Client: A phenylalanine in a loop stands out at this site on my target, a bacterial peptidase M24 domain-containing protein.

The target reads: MSQGAWVPTPDDLDHFRQVQRLAYTCCETIHGELRPGISEREAAALMKTWLQDHGVDDWFHQPFAWFGSRTSFKGFDGLRHLGGFNLAFYPGKQRLEEGMPFILDCAPTLGAYTADVGYSGALGHNLLQERLMDDLLIHRRTILDLVRERRPLAEVSQAVDRLCVIQGTLPRHKAYPFEVLAHRVEKLGNRRGPSVARFGVRNLYTLTRNALVTGKREGWSPLWSSGKRSEHPPTSGLWAVEPHLGLRGVGAKFEELLVVTEDDAYWLDDDLPHVRRWQARGLLPQAREAA

My starting minibinder reads: MLFNVPKDNLHEFIVKILSEYNFEVVDVDEGDDDDDDFVSVHYIEIKVASDDDDDGDKEYYTIYIFIFNLDPDDDEYFVLVDIEPR

Structure prediction before any mutation:
């Protein structure tokens, strides 16, 4: 009966993991190149060029960079007279200074495989950014636990909201269109019309088909939110999960792939910058000692 | 950035964007795509420019509009708008 819902093979998962690692390597490399005075546009261009130099010719969205208070998405809420639309998400002229938080977000597609990632840091040190990154750990754990318990995805999203209340933070991912916490990722096929060869088009067609055809027919949404659209149990497949916290003009997020099966779920990869950070800070056990 | 716009409001929405950001239309292109899953897919590409107030340089964007139709009676459309800097 899940005839319309795509699920990854083990080979697909290996390819998705490789693209996710490439995307995080891009973010870590550009982090090492950030200096005072670089603009958001310049940082995003560095990511785009780096990805293109590594064989990336498509994406879900072009790279983003947000510096300083823009990491919290303050003022990113959509404009009512524009139906909620606002260009503030795109990299601007803001320049990075010592002590500023930043977020790098890229979504490369390599071959048929897309990985959307979010990487948070600061130029130098920022204690609030570090606290928010620590706060995200329980979000990652709670999302996984509730998905494993087969809780409706609206309840998963609402649990993230309650964690923000407890932590005294704001769920800034709600500034995204559709207030999305997670979105579906699938292996891209050749059945899409390649004659509409714009960057991101294959991902657009896939997301739209899931929203209007496959997901509607089978009773699930390709987007997770706290609303009634997500009042369904977890659907097998691959999901980019992106909780984003804000507090007093500082924001931090991660974004990574969650594998959902018929009766289980697991993060595609634990060798990621935010996981390594939590281990190094003593908030998670180290992987394991060598025998 | 992807955004869902009611079809009946699309023209008004685009006009509001052009006005809000003081965009000048540089070029418009459009076409149709064949897709087995949809009755029709129409796309519109609007290339725009605006002056950046402080340095006088122009900033360039492309507005992509995708109109997906699943209902041959034209009663139900799904419209995605994506605006990308150049």
């Amino acid at each position: 009966m899940s005839q319309g819902a795509w699920v990854p093979t083990p080979d697909d998962l290996d390819h998705f993991r490789q693209v996710q690692r490439l995307a995080y390597t891009c973010c870590e490399t550009i982090h090492g190149e950030l200096r005072p005075g670089i603009s958001e546009r310049e940082a995003a261009a560095l990511m785009k060029t780096w990805l293109q130099d590594h064989g990336v010719d498509d994406w879900f969205h072009q790279p983003f960079a947000w510096f300083g208070s823009r990491t919290s998405f303050k003022g990113f809420d959509g404009l009512r007279h524009l139906g909620g639309f606002n260009l503030a998400f795109y990299p601007g002229k803001q320049r990075l200074e010592e002590g500023m938080p930043f977020i790098l977000d890229c979504a490369p597609t390599l071959g048929a495989y897309t990985a959307d990632v979010g990487y948070s840091g600061a130029l130098g040190h920022n204690l609030l950014q570090e606290r928010l990154m620590d706060d995200l750990l329980i979000h990652r754990r709670t999302i996984l636990d509730l998905v494993r318990e087969r809780r409706p995805l609206a309840e998963v999203s609402q649990a993230v909201d309650r964690l923000c209340v407890i932590q005294g933070t704001l769920p800034r991912h709600k500034a995204y269109p559709f207030e999305v916490l997670a979105h579906r990722v699938e292996k891209l096929g050749n059945r899409r019309g390649p004659s509409v060869a714009r960057f991101g088009v294959r991902n657009l067609y896939t997301l739209t088909r899931n929203a209007l055809v496959t997901g509607k027919r089978e009773g699930w949404s390709p987007l997770w939110s706290s609303g009634k659209r997500s009042e369904h149990p977890p659907t097998s497949g691959l999901w980019a999960v992106e909780p984003h916290l804000g507090l007093r003009g500082v924001g931090a997020k991660f974004e990574e792939l969650l594998v959902v099966t018929e009766d289980d779920a697991y993060w595609l990869d634990d060798d990621l910058p935010h996981v390594r950070r939590w281990q190094a800070r003593g908030l998670l056990p180290q992987a394991r000692e060598a025998a | 950035m992807l955004f869902n716009v009611p079809k009946d409001n699309l023209h008004e929405f685009i006009v509001k964007i052009l006005s809000e950001y003081n965009f000048e239309v540089v070029d418009v292109d459009e076409g149709d795509d064949d897709d087995d899953d949809f009755v029709s897919v129409h796309y519109i590409e609007i290339k725009v420019a605006s002056d950046d107030d402080d340095d006088g340089d122009k900033e360039y964007y492309t507005i992509y509009i995708f109109i997906f139709n699943l209902d041959p009676d034209d009663d139900e459309y799904f419209v995605l708008v994506d605006i990308e800097p150049r």

Consultant: That is the target's Phe85, which meets binder Ile17 and Ile83. Every structure and binding effect here is computed rather than measured.

Client: Binder helix residue Glu20 touches target Leu82, and strand residue Tyr61 touches target Leu87. Is predicted binding lost with p.Glu20Tyr/p.Tyr61His?

Consultant: Yes, it declines sharply. No reliable pose emerges, so neither swap can be singled out.

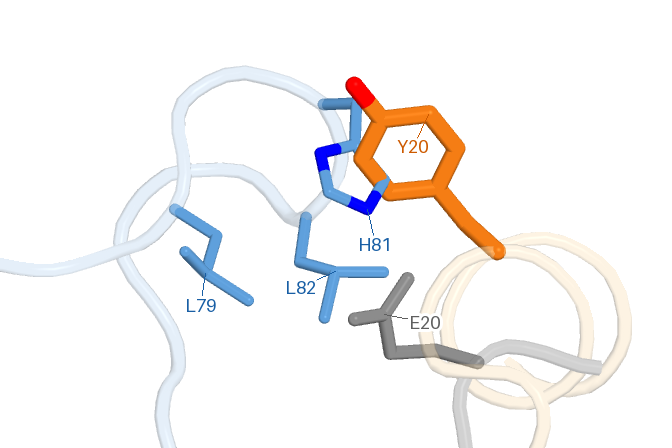
p.Glu20Tyr overlaid near target His81 and Leu82, with old side chain gray, new orange and target blue. Here and below, any dashes link polar atoms that lie close in one sampled model; the text counts only contacts that most of the models share.

Client: Binder Tyr21 hydrogen-bonds to target Leu87's backbone, Val41 touches target Tyr205, and Ile83 meets target Phe85, Leu87 and Tyr90. Which way, if any, would p.Tyr21Phe/p.Val41His/p.Ile83Phe move predicted binding?

Consultant: Downward. Phe21 lacks the hydrogen-bonding hydroxyl, His41 loses contact, and Phe83 keeps its neighbours but loses a backbone bond to target Tyr90. Any of these could contribute.

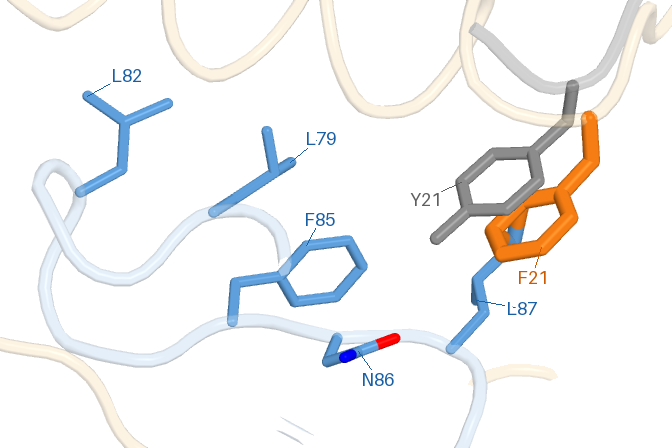
p.Tyr21Phe beside target Phe85, Asn86 and Leu87.

Client: Binder Lys16 rests on target Leu82, and Asp33 hydrogen-bonds to target Ser195. True or false: p.Lys16Leu/p.Asp33Ile changes predicted binding very little.

Consultant: True. Leu16 loses contact while Ile33 settles against target Tyr205, perhaps offsetting the losses. The working design stays unchanged.

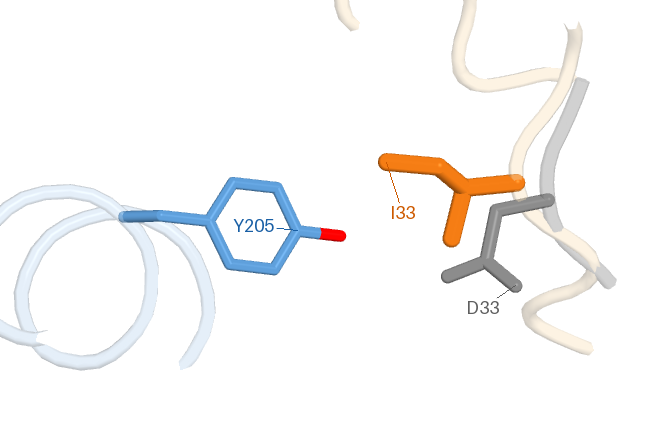
p.Asp33Ile beside target Tyr205.

Client: Take those binder contacts again, Lys16 with target Leu82 and Tyr61 with target Leu87. Does p.Lys16Leu/p.Tyr61Val leave predicted binding better or worse?

Consultant: Much worse, with no dependable pose. Leu16 is tolerated in the previous variant, so suspicion falls on losing Tyr61, whose ring may support the binder's fold.

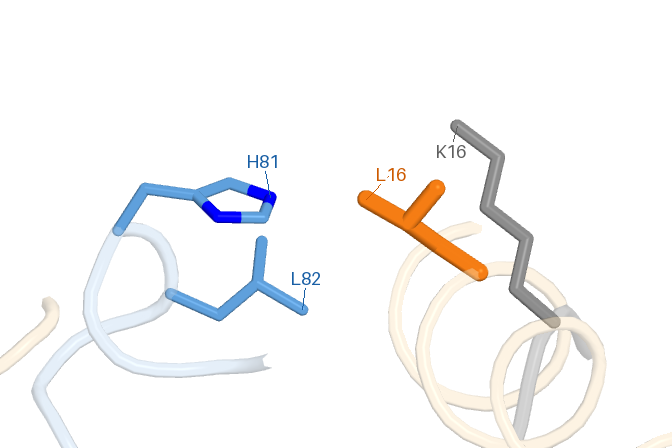
p.Lys16Leu near target His81 and Leu82.

Client: Binder strand residue Glu45 has no lasting contact, and loop residue Asp55 pairs with target Lys93. Is the p.Glu45Leu/p.Asp55Leu variant predicted to bind worse?

Consultant: Yes, far worse, and its placement is uncertain. Leucine cannot form Asp55's salt bridge, which may matter, but the swaps are not separated.

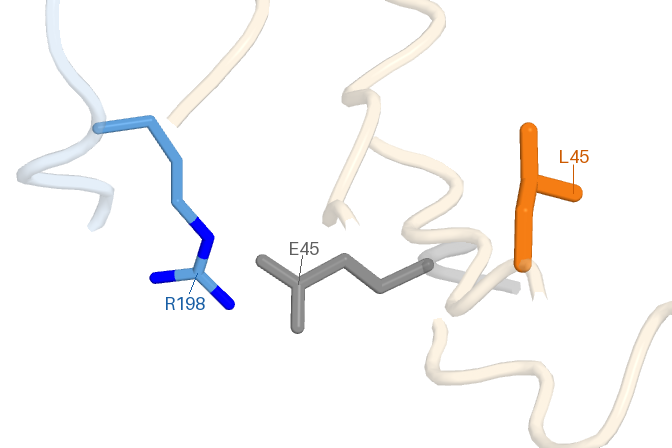
p.Glu45Leu overlaid near target Arg198.

Client: Besides Asp55's bridge to target Lys93, binder Phe66 touches target Val201 and Pro85 touches target Tyr90. What is the predicted effect of p.Asp55Asn/p.Phe66Tyr/p.Pro85Lys?

Consultant: Negative. There is no trustworthy pose, though removing an acid and adding polar groups at hydrophobic contacts could both hurt.

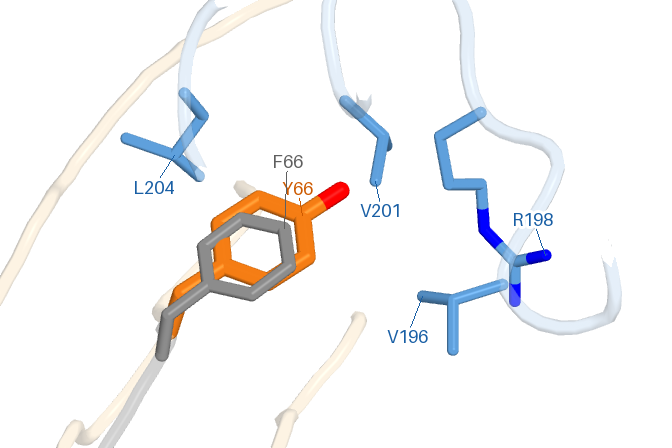
p.Phe66Tyr overlaid near target Val196, Val201 and Leu204.

Client: Binder Glu20, Tyr43 and Pro85 touch target Leu82, Val196 and Tyr90, respectively. Is predicted binding lost with p.Glu20Asp/p.Tyr43Trp/p.Pro85Leu?

Consultant: No, it's gained, and this becomes the working design. Asp20 and Trp43 make no lasting contact, while Leu85 reaches target Arg41. Elsewhere, binder Asn4 hydrogen-bonds to target Arg229 and Asp74 pairs with target Lys216. The benefit may be indirect, and belongs to the swaps together.

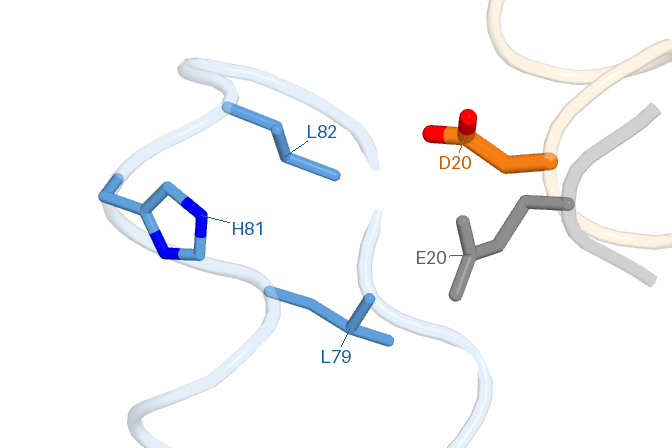
p.Glu20Asp near target His81 and Leu82.

Client: Binder loop residue Asp35 now pairs with target Arg209, and strand residue Phe78 lies against target Leu212. In what direction, if any, would p.Asp35Lys/p.Phe78Glu move predicted binding?

Consultant: Steeply downward. Lys35 loses the bridge, as expected for a positive charge facing arginine. Glu78 gains one to target Arg229, but probably makes a poor neighbour for Leu212.

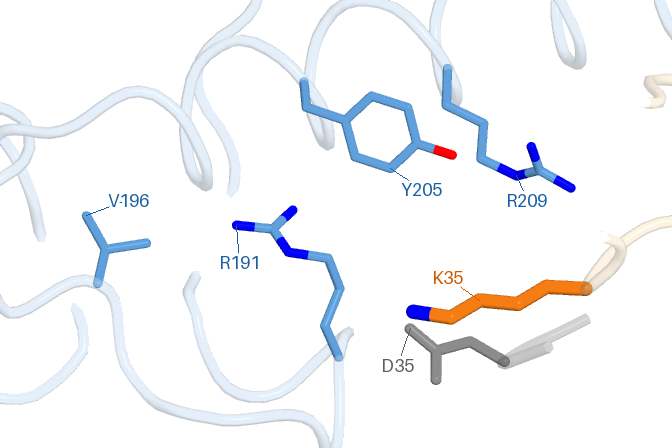
p.Asp35Lys near target Arg191, Tyr205 and Arg209.

Client: Binder Asp35 and Asp55 pair with target Arg209 and Lys93, while Phe68 covers target Tyr205 and Leu212. True or false: p.Asp35Met/p.Asp55Asn/p.Phe68Leu hardly changes predicted binding.

Consultant: False; it deteriorates greatly. Met35 finds target Arg191, Val201 and Tyr205, Asn55 disengages, and Leu68 shifts to target Thr208. The new packing apparently cannot replace the charge pairs and the ring.

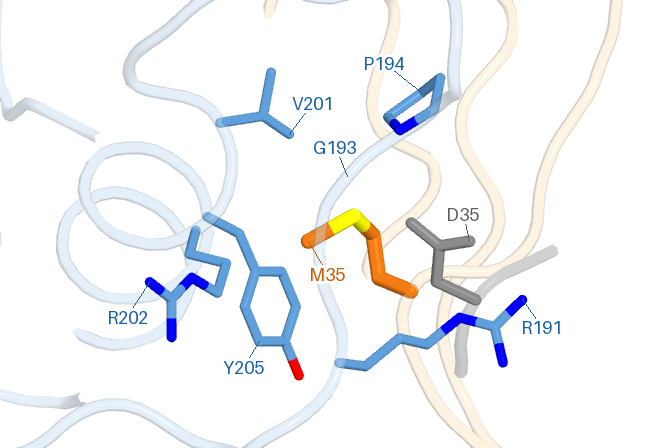
p.Asp35Met beside target Arg191, Val201 and Tyr205.

Client: On the binder's strands, Glu59 bridges target Arg41 and Lys93, and Asp82 hydrogen-bonds to target Tyr90. Tell me whether p.Glu59Asp/p.Asp82Gly leaves predicted binding better or worse.

Consultant: Far worse, without a convincing pose. Aspartate may be too short for those bridges, and glycine removes a hydrogen-bonding side chain and may loosen the strand.

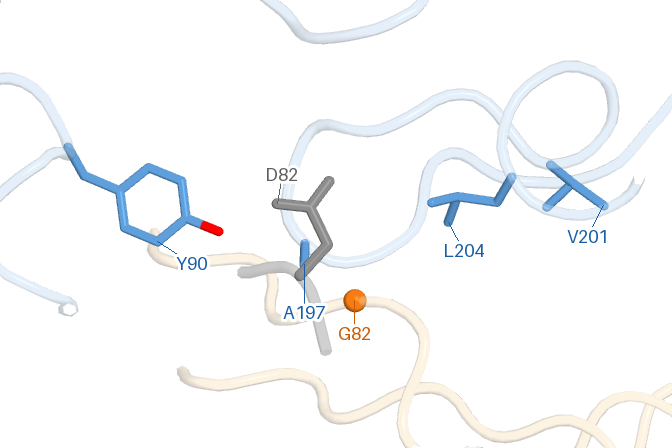
p.Asp82Gly near target Tyr90, Val201 and Leu204.

Client: Binder Leu2 sits against target Phe178 and Thr208, Phe13 grazes target Gly83 and Gly84, and Phe38 brushes target Arg217. Is p.Leu2His/p.Phe13Ala/p.Phe38Tyr predicted to bind worse than the working design?

Consultant: Yes, worse. Ala13 meets target Leu82 and Tyr38 leans on target Arg217, but His2 only skims target Gly83. Losing the leucine's hydrophobic packing is one plausible cause.

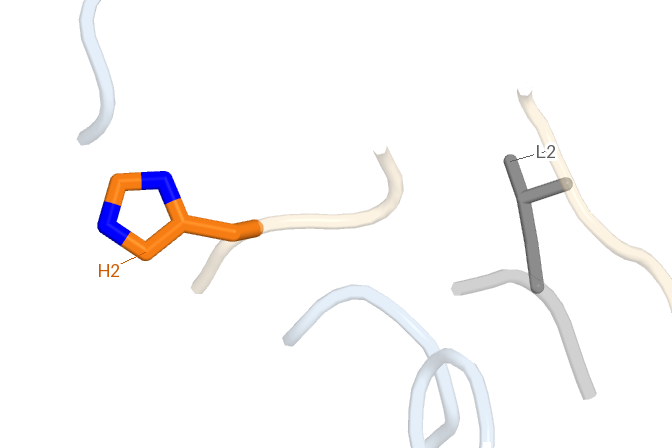
p.Leu2His, with no target residue close enough to draw.

Client: Binder Asn4, on the first strand, touches target Phe178 and hydrogen-bonds to Arg229, while Glu45 still lacks a steady partner. How does p.Asn4Gln/p.Glu45Phe affect predicted binding?

Consultant: Positively, so both swaps join the working design. Gln4 keeps the same partners, and Phe45 covers target Pro194, Val196 and Ala197. A ring on that nonpolar loop is a likely benefit, though Gln4 may contribute too.

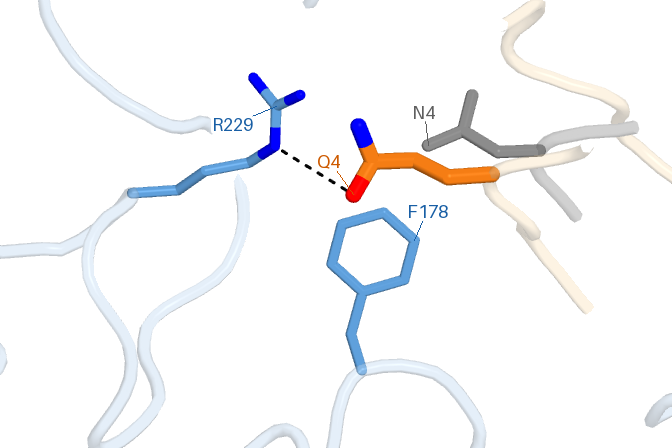
p.Asn4Gln beside target Phe178 and Arg229.

Client: Binder Phe3 now nestles against target Gly84, Phe85 and Pro177, and loop residue Val39 touches target Val213. Is predicted binding lost with p.Phe3Gly/p.Val39Ala?

Consultant: Yes, it declines heavily, and no pose is reliable. Both swaps strip away hydrophobic bulk, which may leave gaps.

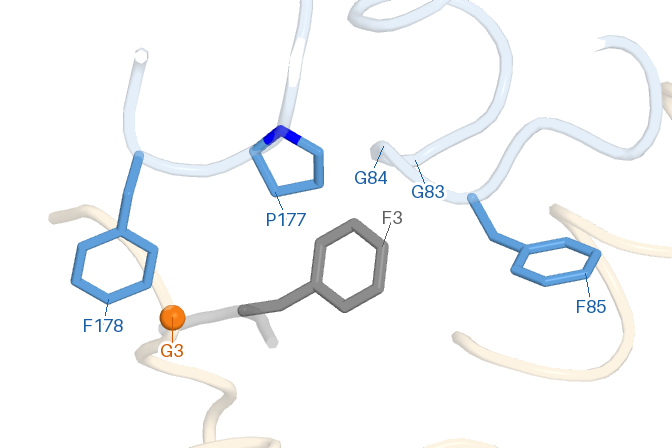
p.Phe3Gly overlaid near target Gly84, Phe85 and Pro177.

Client: Binder Phe78 spans target Phe178 and Leu212, and Ile83, on the same strand, meets target Phe85, Leu87 and Tyr90. Where would p.Phe78Glu/p.Ile83Ala move predicted binding?

Consultant: Far downward. Glu78 loses target Phe178, and Ala83 loses target Leu87 while gaining a backbone bond to Tyr90. Glu78 again features in a large drop, suggesting that charge suits this hydrophobic spot poorly.

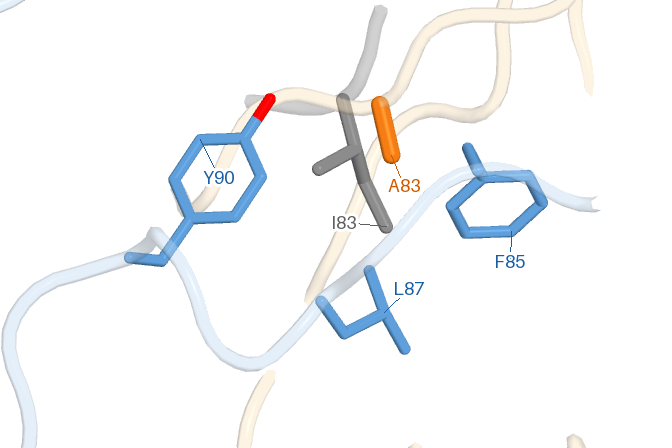
p.Ile83Ala beside target Phe85, Leu87 and Tyr90.

Client: Binder Phe68 contacts target Tyr205, Arg209 and Leu212, Leu70 also touches Leu212, and Asp82 bonds to target Tyr90. True or false: p.Phe68Val/p.Leu70Arg/p.Asp82Tyr changes predicted binding very little.

Consultant: False; it deteriorates badly, and the pose shifts. Val68 only grazes target Tyr205, and Tyr82 meets target Gly200 and Leu204 without the Tyr90 bond. Arg70 bonds to target Leu212's backbone but approaches Lys216. Lost packing and like-charge repulsion may both count.

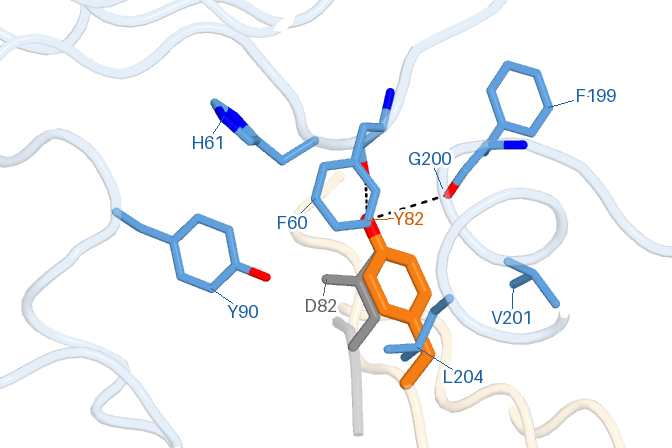
p.Asp82Tyr near target Tyr90, Gly200 and Leu204.

Client: Binder loop residue Phe38 has no stable contact, and Ile83 still meets target Phe85, Leu87 and Tyr90. Does p.Phe38Asp/p.Ile83Ala leave predicted binding better or worse?

Consultant: Neither; it looks about equal, so the working design stands. Asp38 stays free, and Ala83 again trades target Leu87 for the backbone bond to Tyr90. Alanine seems tolerable here, which points to Glu78 as the trouble in their earlier pairing.

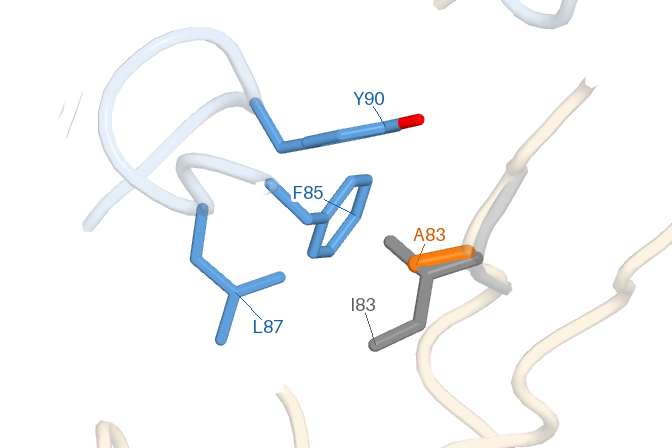
p.Ile83Ala in this variant, beside target Phe85, Leu87 and Tyr90.

Client: Which design comes out best overall?

Consultant: The one carrying p.Asn4Gln/p.Glu20Asp/p.Tyr43Trp/p.Glu45Phe/p.Pro85Leu, predicted to bind far better than the start, with a confidently modelled interface.

Its sequence is: MLFQVPKDNLHEFIVKILSDYNFEVVDVDEGDDDDDDFVSVHWIFIKVASDDDDDGDKEYYTIYIFIFNLDPDDDEYFVLVDIELR

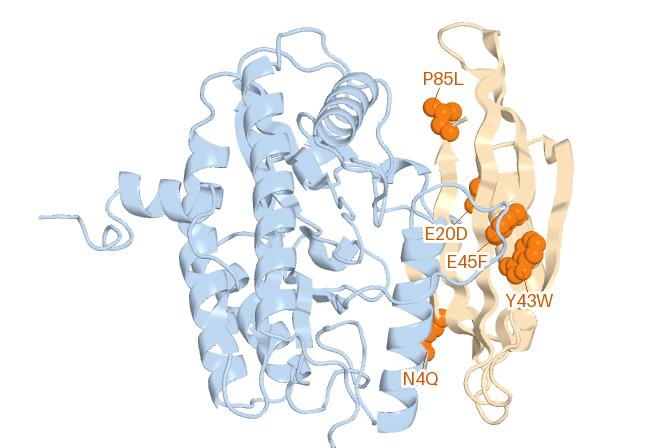
The final complex, target pale blue and binder pale orange, with changed side chains as orange spheres.

Client: What does this target want from a binder?

Consultant: The predictions favor broad hydrophobic coverage. Binder Leu2, Phe3 and Phe78 cover the region of target Phe85, Pro177 and Phe178. Binder Phe66 and Phe68 lie along the target helix from Val201 to Leu212, and Phe45 covers the loop around target Val196. Tyrosines at binder positions 21 and 61 suit target Leu87.

Around that, they favor acids facing positive charges: binder Asp33 and Asp35 near target Arg192 and Arg209, Glu59 and the neighbouring acidic loop near target Arg41 and Lys93, and Asp71 and Asp74 near target Lys216. Binder Gln4 and Asp82 supply hydrogen bonds to target Arg229 and Tyr90.

Binder positions 16, 38 and 83 look more forgiving. The predictions argue against shrinking the aromatic contacts, putting charge at position 78, or facing the target's basic residues with lysine or arginine. Since the swaps come in groups, each preference remains an inference.